Mutations of an antibody Fv modelled against a helix-turn-helix domain-containing protein

An arginine projecting from a helix was the most distinctive residue of the site on the target, a helix-turn-helix domain-containing protein. Near it lay polar side chains, a proline, lysines and hydrophobic residues from the adjoining strands. All structures and binding outcomes described here were predicted by computation, and none was measured in an assay.

Target sequence: MARINLDSNDYLGAKEAAVIWGKNEAYVRNSIRQSPKKWPKGSYRLFDNRQIVVTVEGMESATGEPDPRKNKTAAN

Starting Fv sequence: VH: EVQLEQSGAELMKPGASVKISCKATGYDFTNLAIEWIKQRPGHSLEWIGEINISNGDTYYNEKVKGKVTFTADASSNTAYMQLSSLTSEDSAVYYCARRGLYDHYWGQGTTLTVSS VL: DIELTQSPATLSVTPGDSVSLSCRASQSVDEYLHWYQQKSHESPRLLIKYANERESGIPSRFSGSGSGTDFTLSINSVETEDFGVYFCQQGWDLPFTFGGGTKLDIK

The predicted pose of the binder on its target:
């Protein structure tokens, strides 16, 4: 069983993810509730009924847009 | 806990308009999408649509297009549904609800009676 | 729109019996299928979410199963307080829809 790496840039809080993709702060919560079919299985989880963590894969699938942070990594 | 309190019963004549309110109490109103559900006597539940309080976005079931308008007032934590051009087909109990990812709250219902 | 078909329409049972209520979707709703109980003159009450997750405070005699298109609500050893109408709802695709309901009559 693989361990989860919490240092990974592949996991984001919902508000942070929304900001990164240029969406309003409620985008992630609203998208999951309205269009769960756009979110691959395991791409989000709600904690304490208040906090949502998403994967980059989830954001790319739900938005149809690639991770904007990768657009700025051409020098690497 | 979120609690949803709806306005009282309405007795209306055909052709009138009515506005039903749903006041949310609890935390985090800005993360609350309010759904509206219709139930005619002896019938199943019919999802009318919803309003996303955080950005004002609405979705209406095609079956009610032109009949209903959703609004919200963040300062009073209240969502509203206006029904226009009332007919006897609009007589029903109307619920507001919040269906979160892991929690769910319903208002107590508002009975609308449209009678000539 | 995704149509949900519930069967049977009415089910009459003696307290202590075990029953199963069916909900079939016209297309896959994955696991985004929820079950509600509605007693006379009350708001619906969430029983089961995401096909099989019992809501907090719901007795363990209620359970849900299924995925995709075929879902079942099971009630083991029905009690007199269980009478009412049971609805399924899909939360997979807009517009969200409810089944027609199954009325559970307790004799």
């Amino acid at each position: 069983m693989a361990r989860i790496n919490l240092d990974s840039n592949d996991y984001l809080g919902a508000k942070e993810a929304a900001v990164i993709w240029g969406k309003n702060e409620a985008y992630v919560r609203n998208s999951i509730r309205q269009s769960p079919k756009k979110w691959p299985k395991g791409s989000y989880r709600l904690f304490d009924n208040r906090q949502i963590v998403v994967t980059v894969e989830g954001m790319e699938s739900a938005t149809g847009e690639p991770d904007p942070r990768k657009n700025k990594t051409a020098a690497n | 806990e979120v609690q949803l309190e709806q306005s009282g019963a309405e007795l209306m004549k055909p052709g009138a308009s009515v506005k039903i309110s749903c006041k949310a109490t609890g935390y985090d109103f800005t993360n609350l999408a309010i759904e509206w559900i219709k139930q005619r006597p002896g019938h199943s539940l019919e999802w009318i649509g919803e309003i996303n309080i955080s950005n004002g976005d609405t979705y209406y079931n095609e079956k009610v297009k032109g009949k209903v308008t959703f609004t919200a007032d963040a300062s009073s934590n209240t969502a509203y549904m206006q029904l226009s051009s009332l007919t006897s087909e609009d007589s029903a109990v109307y619920y507001c609800a919040r269906r979160g990812l892991y929690d769910h709250y319903w208002g107590q219902g508002t009975t609308l009676t449209v009678s000539s | 729109d995704i149509e949900l078909t519930q069967s049977p329409a009415t089910l009459s049972v003696t307290p202590g019996d075990s029953v199963s209520l069916s909900c079939r979707a016209s297309q896959s709703v994955d696991e985004y299928l929820h079950w509600y109980q509605q007693k006379s003159h009350e708001s619906p009450r969430l029983l089961i979410k995401y096909a099989n997750e019992r809501e907090s405070g719901i007795p363990s005699r209620f359970s849900g199963s299924g995925s995709g298109t075929d879902f079942t609500l099971s009630i083991n050893s029905v009690e007199t307080e269980d009478f009412g109408v049971y609805f399924c709802q899909q939360g997979w695709d807009l517009p969200f829809t409810f089944g027609g309901g199954t009325k559970l009559d307790i004799k």

Numbering runs sequentially along each chain, and binder residues are labelled heavy or light. In the starting model, heavy Glu50 formed a salt bridge with that arginine, target Arg33, while heavy Leu101 and Tyr102 lay on neighbouring hydrophobic side chains. The light chain covered target Pro36 and Lys37. Each candidate was made from, and compared with, the best design so far, termed the reference.

With heavy L32Y/S54T, predicted affinity increased greatly. In CDR-H1, Leu32 had made no lasting contact, whereas Tyr32 lay against target Arg29, whose long side chain suits an aromatic face. In CDR-H2, the hydrogen bond from Ser54 to target Asn30 gave way to packing of Thr54 against target Asn24. Heavy Asn31 and Leu101 also engaged Arg29, and heavy Tyr102 gained a hydrogen bond to the backbone of target Phe47. This candidate did not separate the two mutations, and both entered the reference.

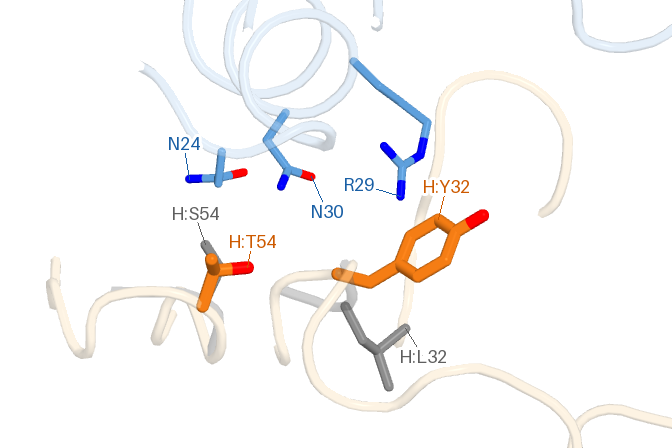
Heavy L32Y/S54T near target Asn24, Arg29 and Asn30, with old side chains in gray (superposed on the new pose), new ones in orange and target residues in blue. In every panel, a dashed line is a polar contact in that particular model; the discussion ignores those that don't recur across predictions.

Heavy R99K, in CDR-H3, lowered predicted affinity. Lysine kept both the positive charge and the backbone hydrogen bond to target Arg33, so the contacts did not explain the decrease. Arg99 was retained.

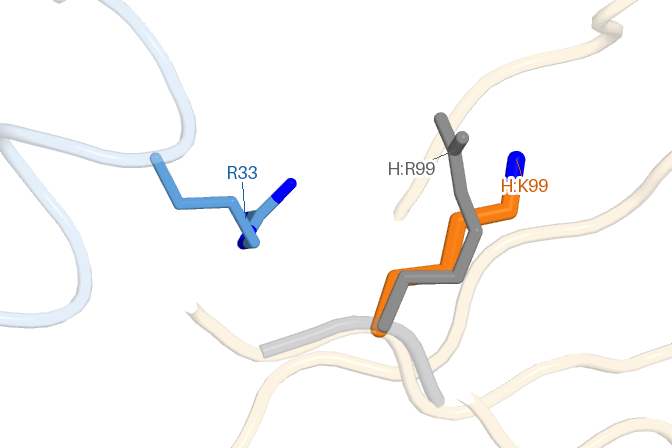
Heavy R99K beside target Arg33.

Computed binding went down with light Y32A/F96Q. In CDR-L1, Tyr32 had rested on target Pro36 and hydrogen-bonded to target Tyr44, but alanine only grazed the proline. In CDR-L3, Phe96 had packed against target Gln34, while glutamine merely brushed target Arg33. Heavy Tyr102 also left target Leu46. Reduced packing was a plausible cause, although it could not be assigned to either mutation.

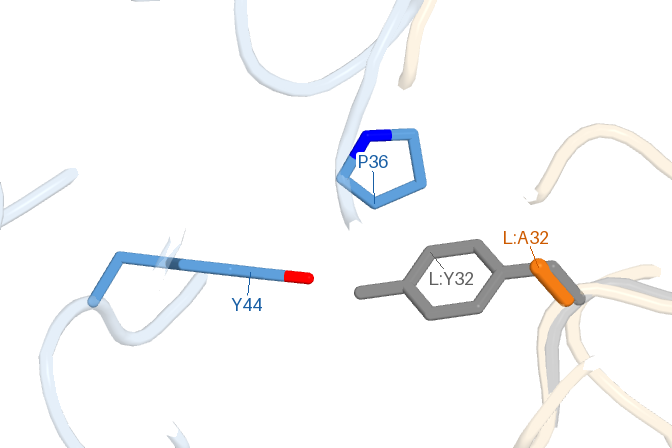
Light Y32A with target Pro36 and Tyr44.

For heavy Y32I, predicted affinity was much lower. Isoleucine, like the original leucine, failed to engage the target, and the packing against target Arg29 disappeared. So did the backbone hydrogen bond from heavy Asn31 to Arg29, the salt bridge from heavy Glu35 to target Arg33 and the contact of heavy Thr54 with target Asn24. Hydrophobicity alone therefore seemed insufficient here, with the reach and flat face of tyrosine probably helping to seat the loop.

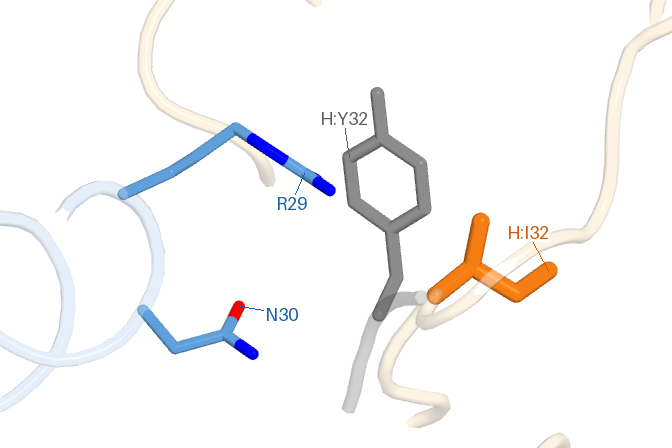
Heavy Y32I near target Arg29 and Asn30.

Light F96I decreased predicted affinity. The phenyl ring had lain against target Gln34, whereas the shorter, branched isoleucine held no persistent contact. Heavy Arg99 gained a hydrogen bond to the backbone of target Arg33, but their like charges came close and the salt bridge from heavy Glu35 was lost. The ring may have supported the arrangement around Arg33 as well as covering Gln34.

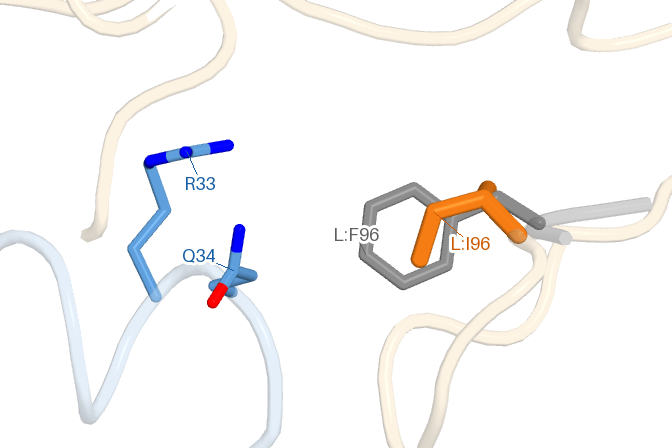
Light F96I beside target Arg33 and Gln34.

With light F96Y, computed binding went down sharply. Tyrosine hydrogen-bonded to the side chain and backbone of target Arg33, in place of the packing of phenylalanine on target Gln34. Meanwhile heavy Glu35 lost its salt bridge to Arg33, and heavy Glu50 no longer packed against Gln34. The added hydroxyl apparently disturbed a polar network worth more than the bonds it supplied, and the reference kept Phe96.

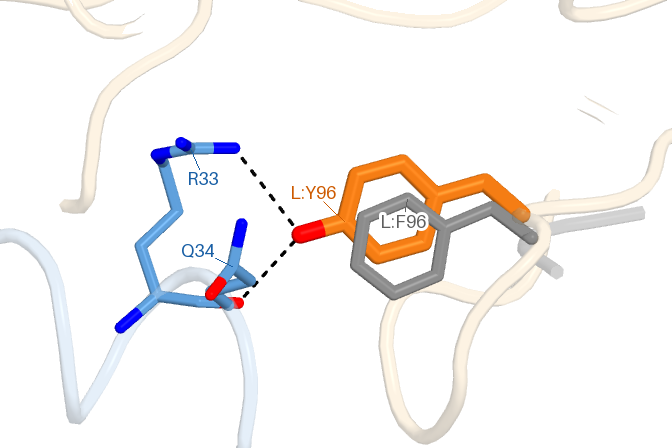
Light F96Y beside target Arg33 and Gln34.

Heavy A33I, in CDR-H1, raised predicted affinity. Alanine had made only glancing contact with target Asn30 and Arg33, whereas isoleucine packed against Asn30 and Gln34. These residues lie about one helical turn apart, and the larger side chain probably filled spare room beside them. The gain came despite a close approach between the positive charges of heavy Arg99 and target Arg33. This candidate became the reference.

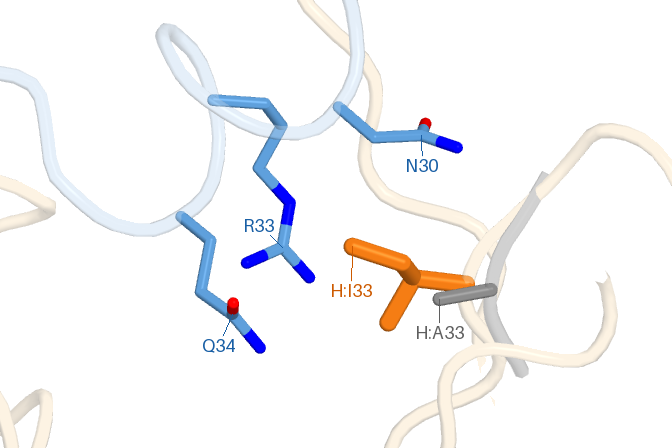
Heavy A33I with target Asn30, Arg33 and Gln34.

Predicted affinity fell steeply for heavy L101F/Y102R, both in CDR-H3. In the reference, Leu101 nestled among target Arg29, Ile32, Arg33 and Leu46. Tyr102 packed against target Leu46 and Arg50 and hydrogen-bonded to the backbone of target Phe47 and Gln51. The candidate could not be placed reliably on the target. A rigid ring might have crowded the leucine's recess, or the new arginine might have been repelled by Arg50, but neither idea was tested separately.

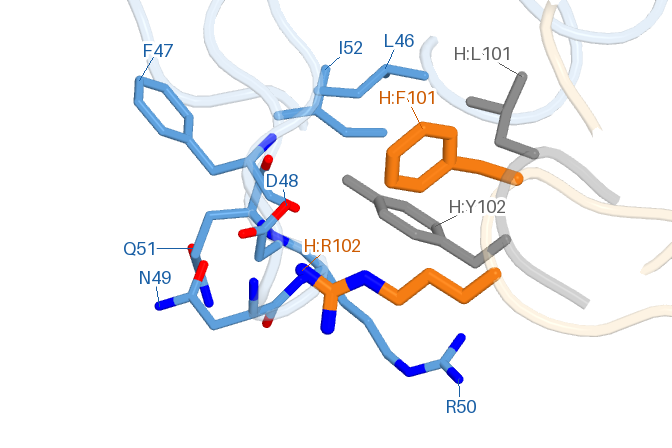
Heavy L101F/Y102R, overlaid on the reference pose, beside target Leu46 through Ile52.

The combination of heavy E35W and light D93E also gave much lower predicted affinity. Glu35, in CDR-H1, had formed a salt bridge with target Arg33, and Asp93, in CDR-L3, had both packed and paired its charge with target Lys37. No dependable binding geometry emerged, leaving the new contacts unknown. Tryptophan removed a charge partner and added bulk, while glutamate kept the charge on a longer side chain, and either could have contributed.

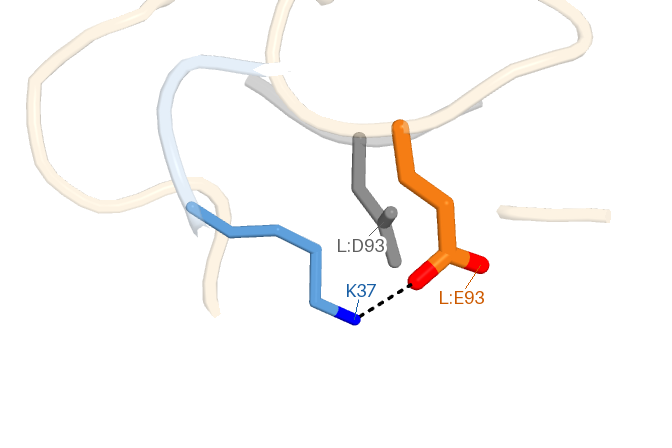
Light D93E near target Lys37.

Heavy N31D together with light F96Y reduced computed binding by a large margin. In CDR-H1, aspartate preserved the packing of Asn31 on target Ala26 and its backbone hydrogen bonds to target Arg29 and Asn30. Light Tyr96 again traded packing on target Gln34 for hydrogen bonds, here to Arg33 and the Gln34 backbone. Because F96Y alone had already caused a large decrease, it was the likelier cause, and the effect of N31D remained unresolved.

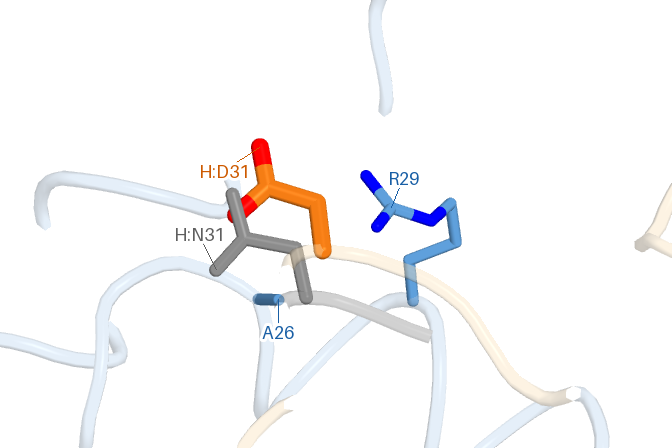
Heavy N31D with target Ala26 and Arg29.

When light D93Y was introduced alone, predicted affinity decreased greatly. The carboxylate that had paired with target Lys37 was replaced by a bulky, neutral ring, and the position of the Fv became uncertain. This suggested that a compact acidic residue suited the lysine, although loss of charge could not be distinguished from added size.

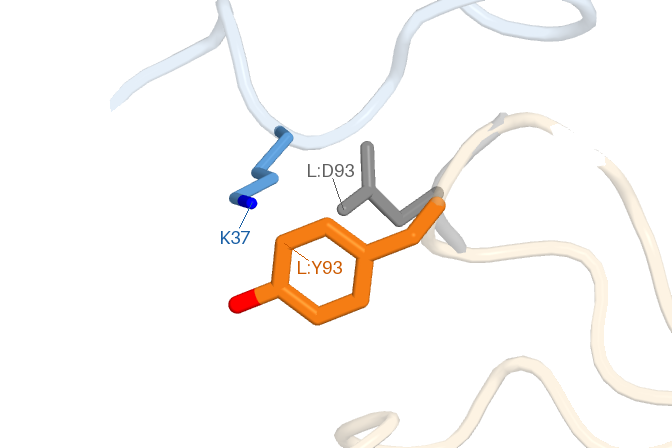
Light D93Y, overlaid on the reference pose, near target Lys37.

Heavy Y102Q left predicted affinity far lower. Glutamine sustained neither the tyrosine's packing on target Leu46 and Arg50 nor its hydrogen bonds to the strand backbone. The Fv shifted, and heavy Leu101 came away from target Arg29 and Leu46. Tyrosine thus appeared to anchor CDR-H3 by combining a broad ring with hydrogen bonding, which a flexible amide could not reproduce.

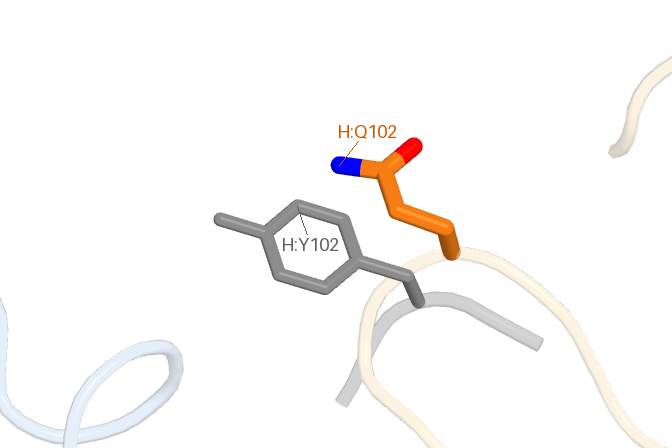
Heavy Y102Q, with the old binder superposed on the new pose.

Computed binding dropped markedly with heavy Y102N and light D93E. These mutations altered the residue facing the target strands and the partner of target Lys37, and the resulting complex was too uncertain to interpret. Loss of the tyrosine could have sufficed, given the glutamine result. D93E was never examined alone, so its own cost was unknown.

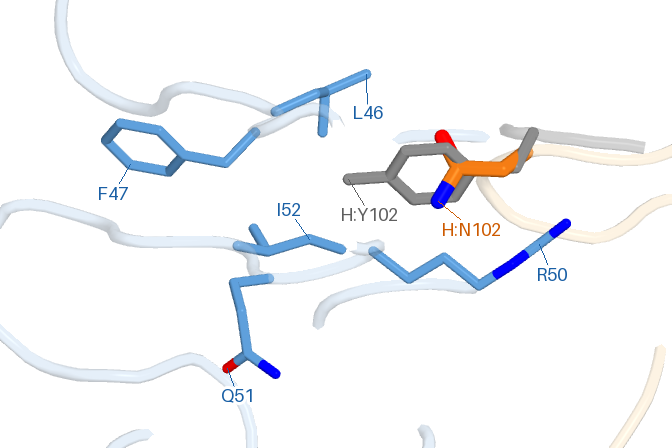
Heavy Y102N, overlaid on the reference pose, near target Leu46, Phe47, Arg50, Gln51 and Ile52.

For heavy T54S/L101Y, the decrease in predicted affinity was large. Thr54 had touched target Asn24, and Leu101 had sat between the target helix and Leu46, but neither replacement could be located with confidence. As with L101F, an aromatic ring may have fitted the leucine's site poorly, although both substitutions were accompanied by another mutation.

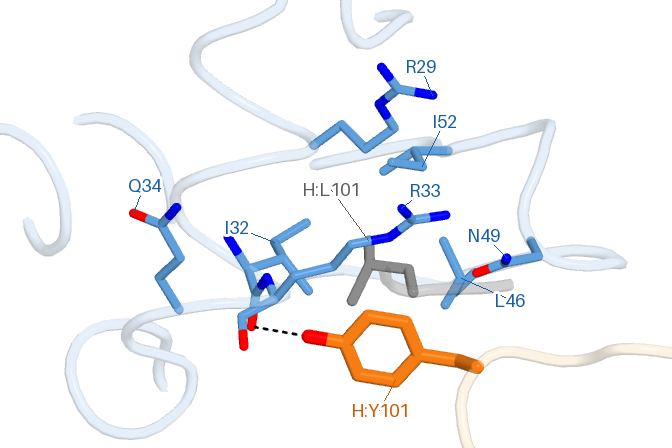
Heavy L101Y among target Arg29, Ile32, Arg33, Gln34, Leu46, Asn49 and Ile52.

Light Y32G/Y50G sent computed binding far down. Tyr32 had contacted target Pro36 and Tyr44, whereas Tyr50, in CDR-L2, had no consistent partner on the target. The candidate lacked a well-defined bound position. Glycines remove side-chain support and increase backbone freedom, so the loops may have lost their shape in addition to any direct contact.

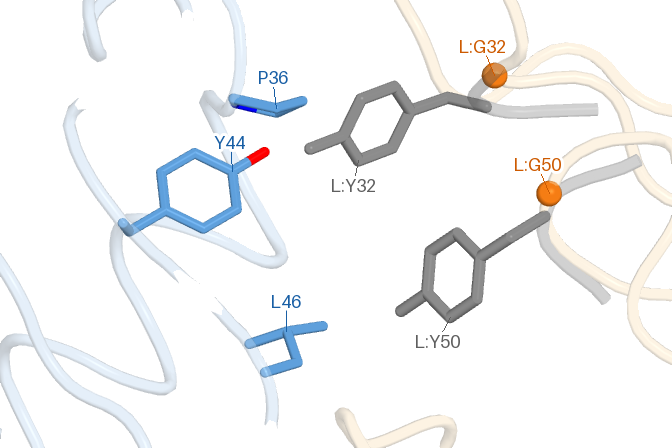
Light Y32G/Y50G, overlaid on the reference pose, near target Pro36, Tyr44 and Leu46.

Predicted affinity was much lower with light Y32F/D93I. Phenylalanine lacked the hydroxyl of Tyr32, which had hydrogen-bonded to target Tyr44, and isoleucine could not replace the salt bridge from Asp93 to target Lys37. The modelled placement was again unreliable. Loss of the acid was a plausible explanation in view of D93Y, but the mutations were not separated.

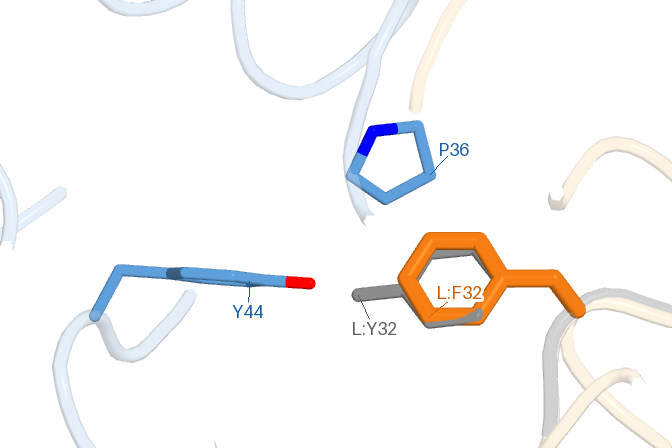
Light Y32F, overlaid on the reference pose, near target Pro36 and Tyr44.

With heavy T54S and light Y32N, computed binding went up. Ser54 hydrogen-bonded to target Asn24, against which threonine had only packed. Light Asn32 gave up the hydrogen bond to target Tyr44 and retained just a marginal contact with target Pro36. The serine bond might have helped, but neither mutation could be credited alone. The result indicated that light Tyr32 was dispensable in this context, and cautioned against blaming its loss for the earlier decreases. Both mutations were carried into the reference.

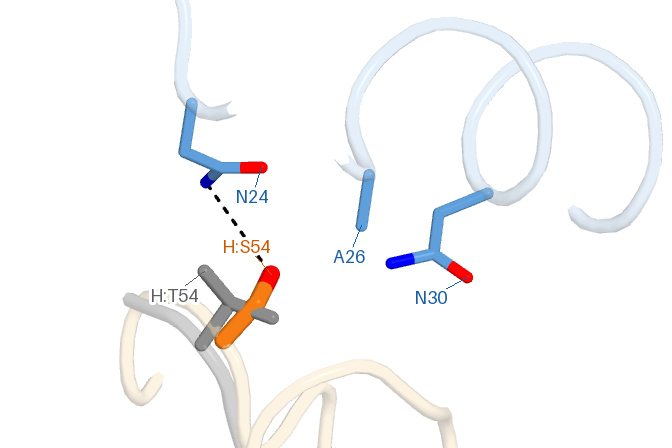
Heavy T54S near target Asn24, Ala26 and Asn30.

Heavy D28T/N31S, both in CDR-H1, left predicted affinity essentially unchanged. Neither aspartate nor threonine at position 28 engaged the target persistently. Ser31 lost the packing of asparagine on target Ala26 but kept the hydrogen bonds to target Arg29 and Asn30. These came from the binder's backbone, which probably explained the tolerance. The reference was kept.

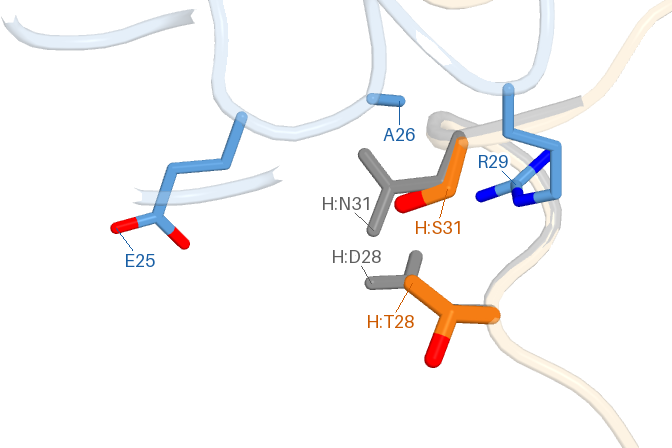
Heavy D28T/N31S near target Glu25, Ala26 and Arg29.

The best design overall carried heavy L32Y/A33I and light Y32N, with heavy position 54 restored to serine. Its interface was modelled with confidence, and its predicted affinity was far higher than that of the starting Fv.

Final Fv sequence: VH: EVQLEQSGAELMKPGASVKISCKATGYDFTNYIIEWIKQRPGHSLEWIGEINISNGDTYYNEKVKGKVTFTADASSNTAYMQLSSLTSEDSAVYYCARRGLYDHYWGQGTTLTVSS VL: DIELTQSPATLSVTPGDSVSLSCRASQSVDENLHWYQQKSHESPRLLIKYANERESGIPSRFSGSGSGTDFTLSINSVETEDFGVYFCQQGWDLPFTFGGGTKLDIK

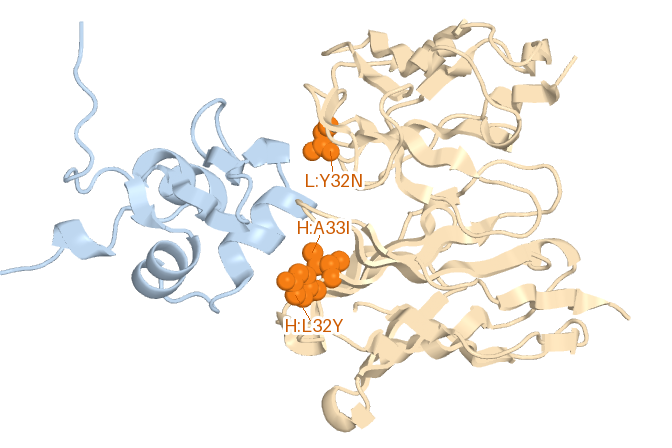
The final complex, with the target in pale blue, the binder in pale orange and side chains differing from the start as orange spheres.

Overall, the predictions favored a binder that met target Arg33 with the acids heavy Glu35 and Glu50 and packed closely along the surrounding helix. That packing came from an aromatic heavy Tyr32 on target Arg29, a branched heavy Ile33 on Asn30 and Gln34, and a hydroxyl-free light Phe96 on Gln34. In CDR-H3, they favored arginine over lysine at heavy 99, an aliphatic Leu101 between helix and strand, and Tyr102 against the strands. Further acids complemented the basic rim, with light Asp93 facing target Lys37, light Asp30 facing Lys41 and heavy Asp103 facing Arg50, although the latter two were never mutated. Light Trp92, also untested, covered target Pro36 and Lys37.

Small polar residues were accommodated at heavy 28, 31 and 54 and at light 32. The predictions disfavored shrinking the rings at heavy 32, heavy 102 or light 96, adding a hydroxyl at light 96 and replacing the acid at light 93 with a neutral residue. With less certainty, because the evidence came from paired mutations, they also disfavored aromatic bulk at heavy 35 or 101 and glycines at light 32 and 50.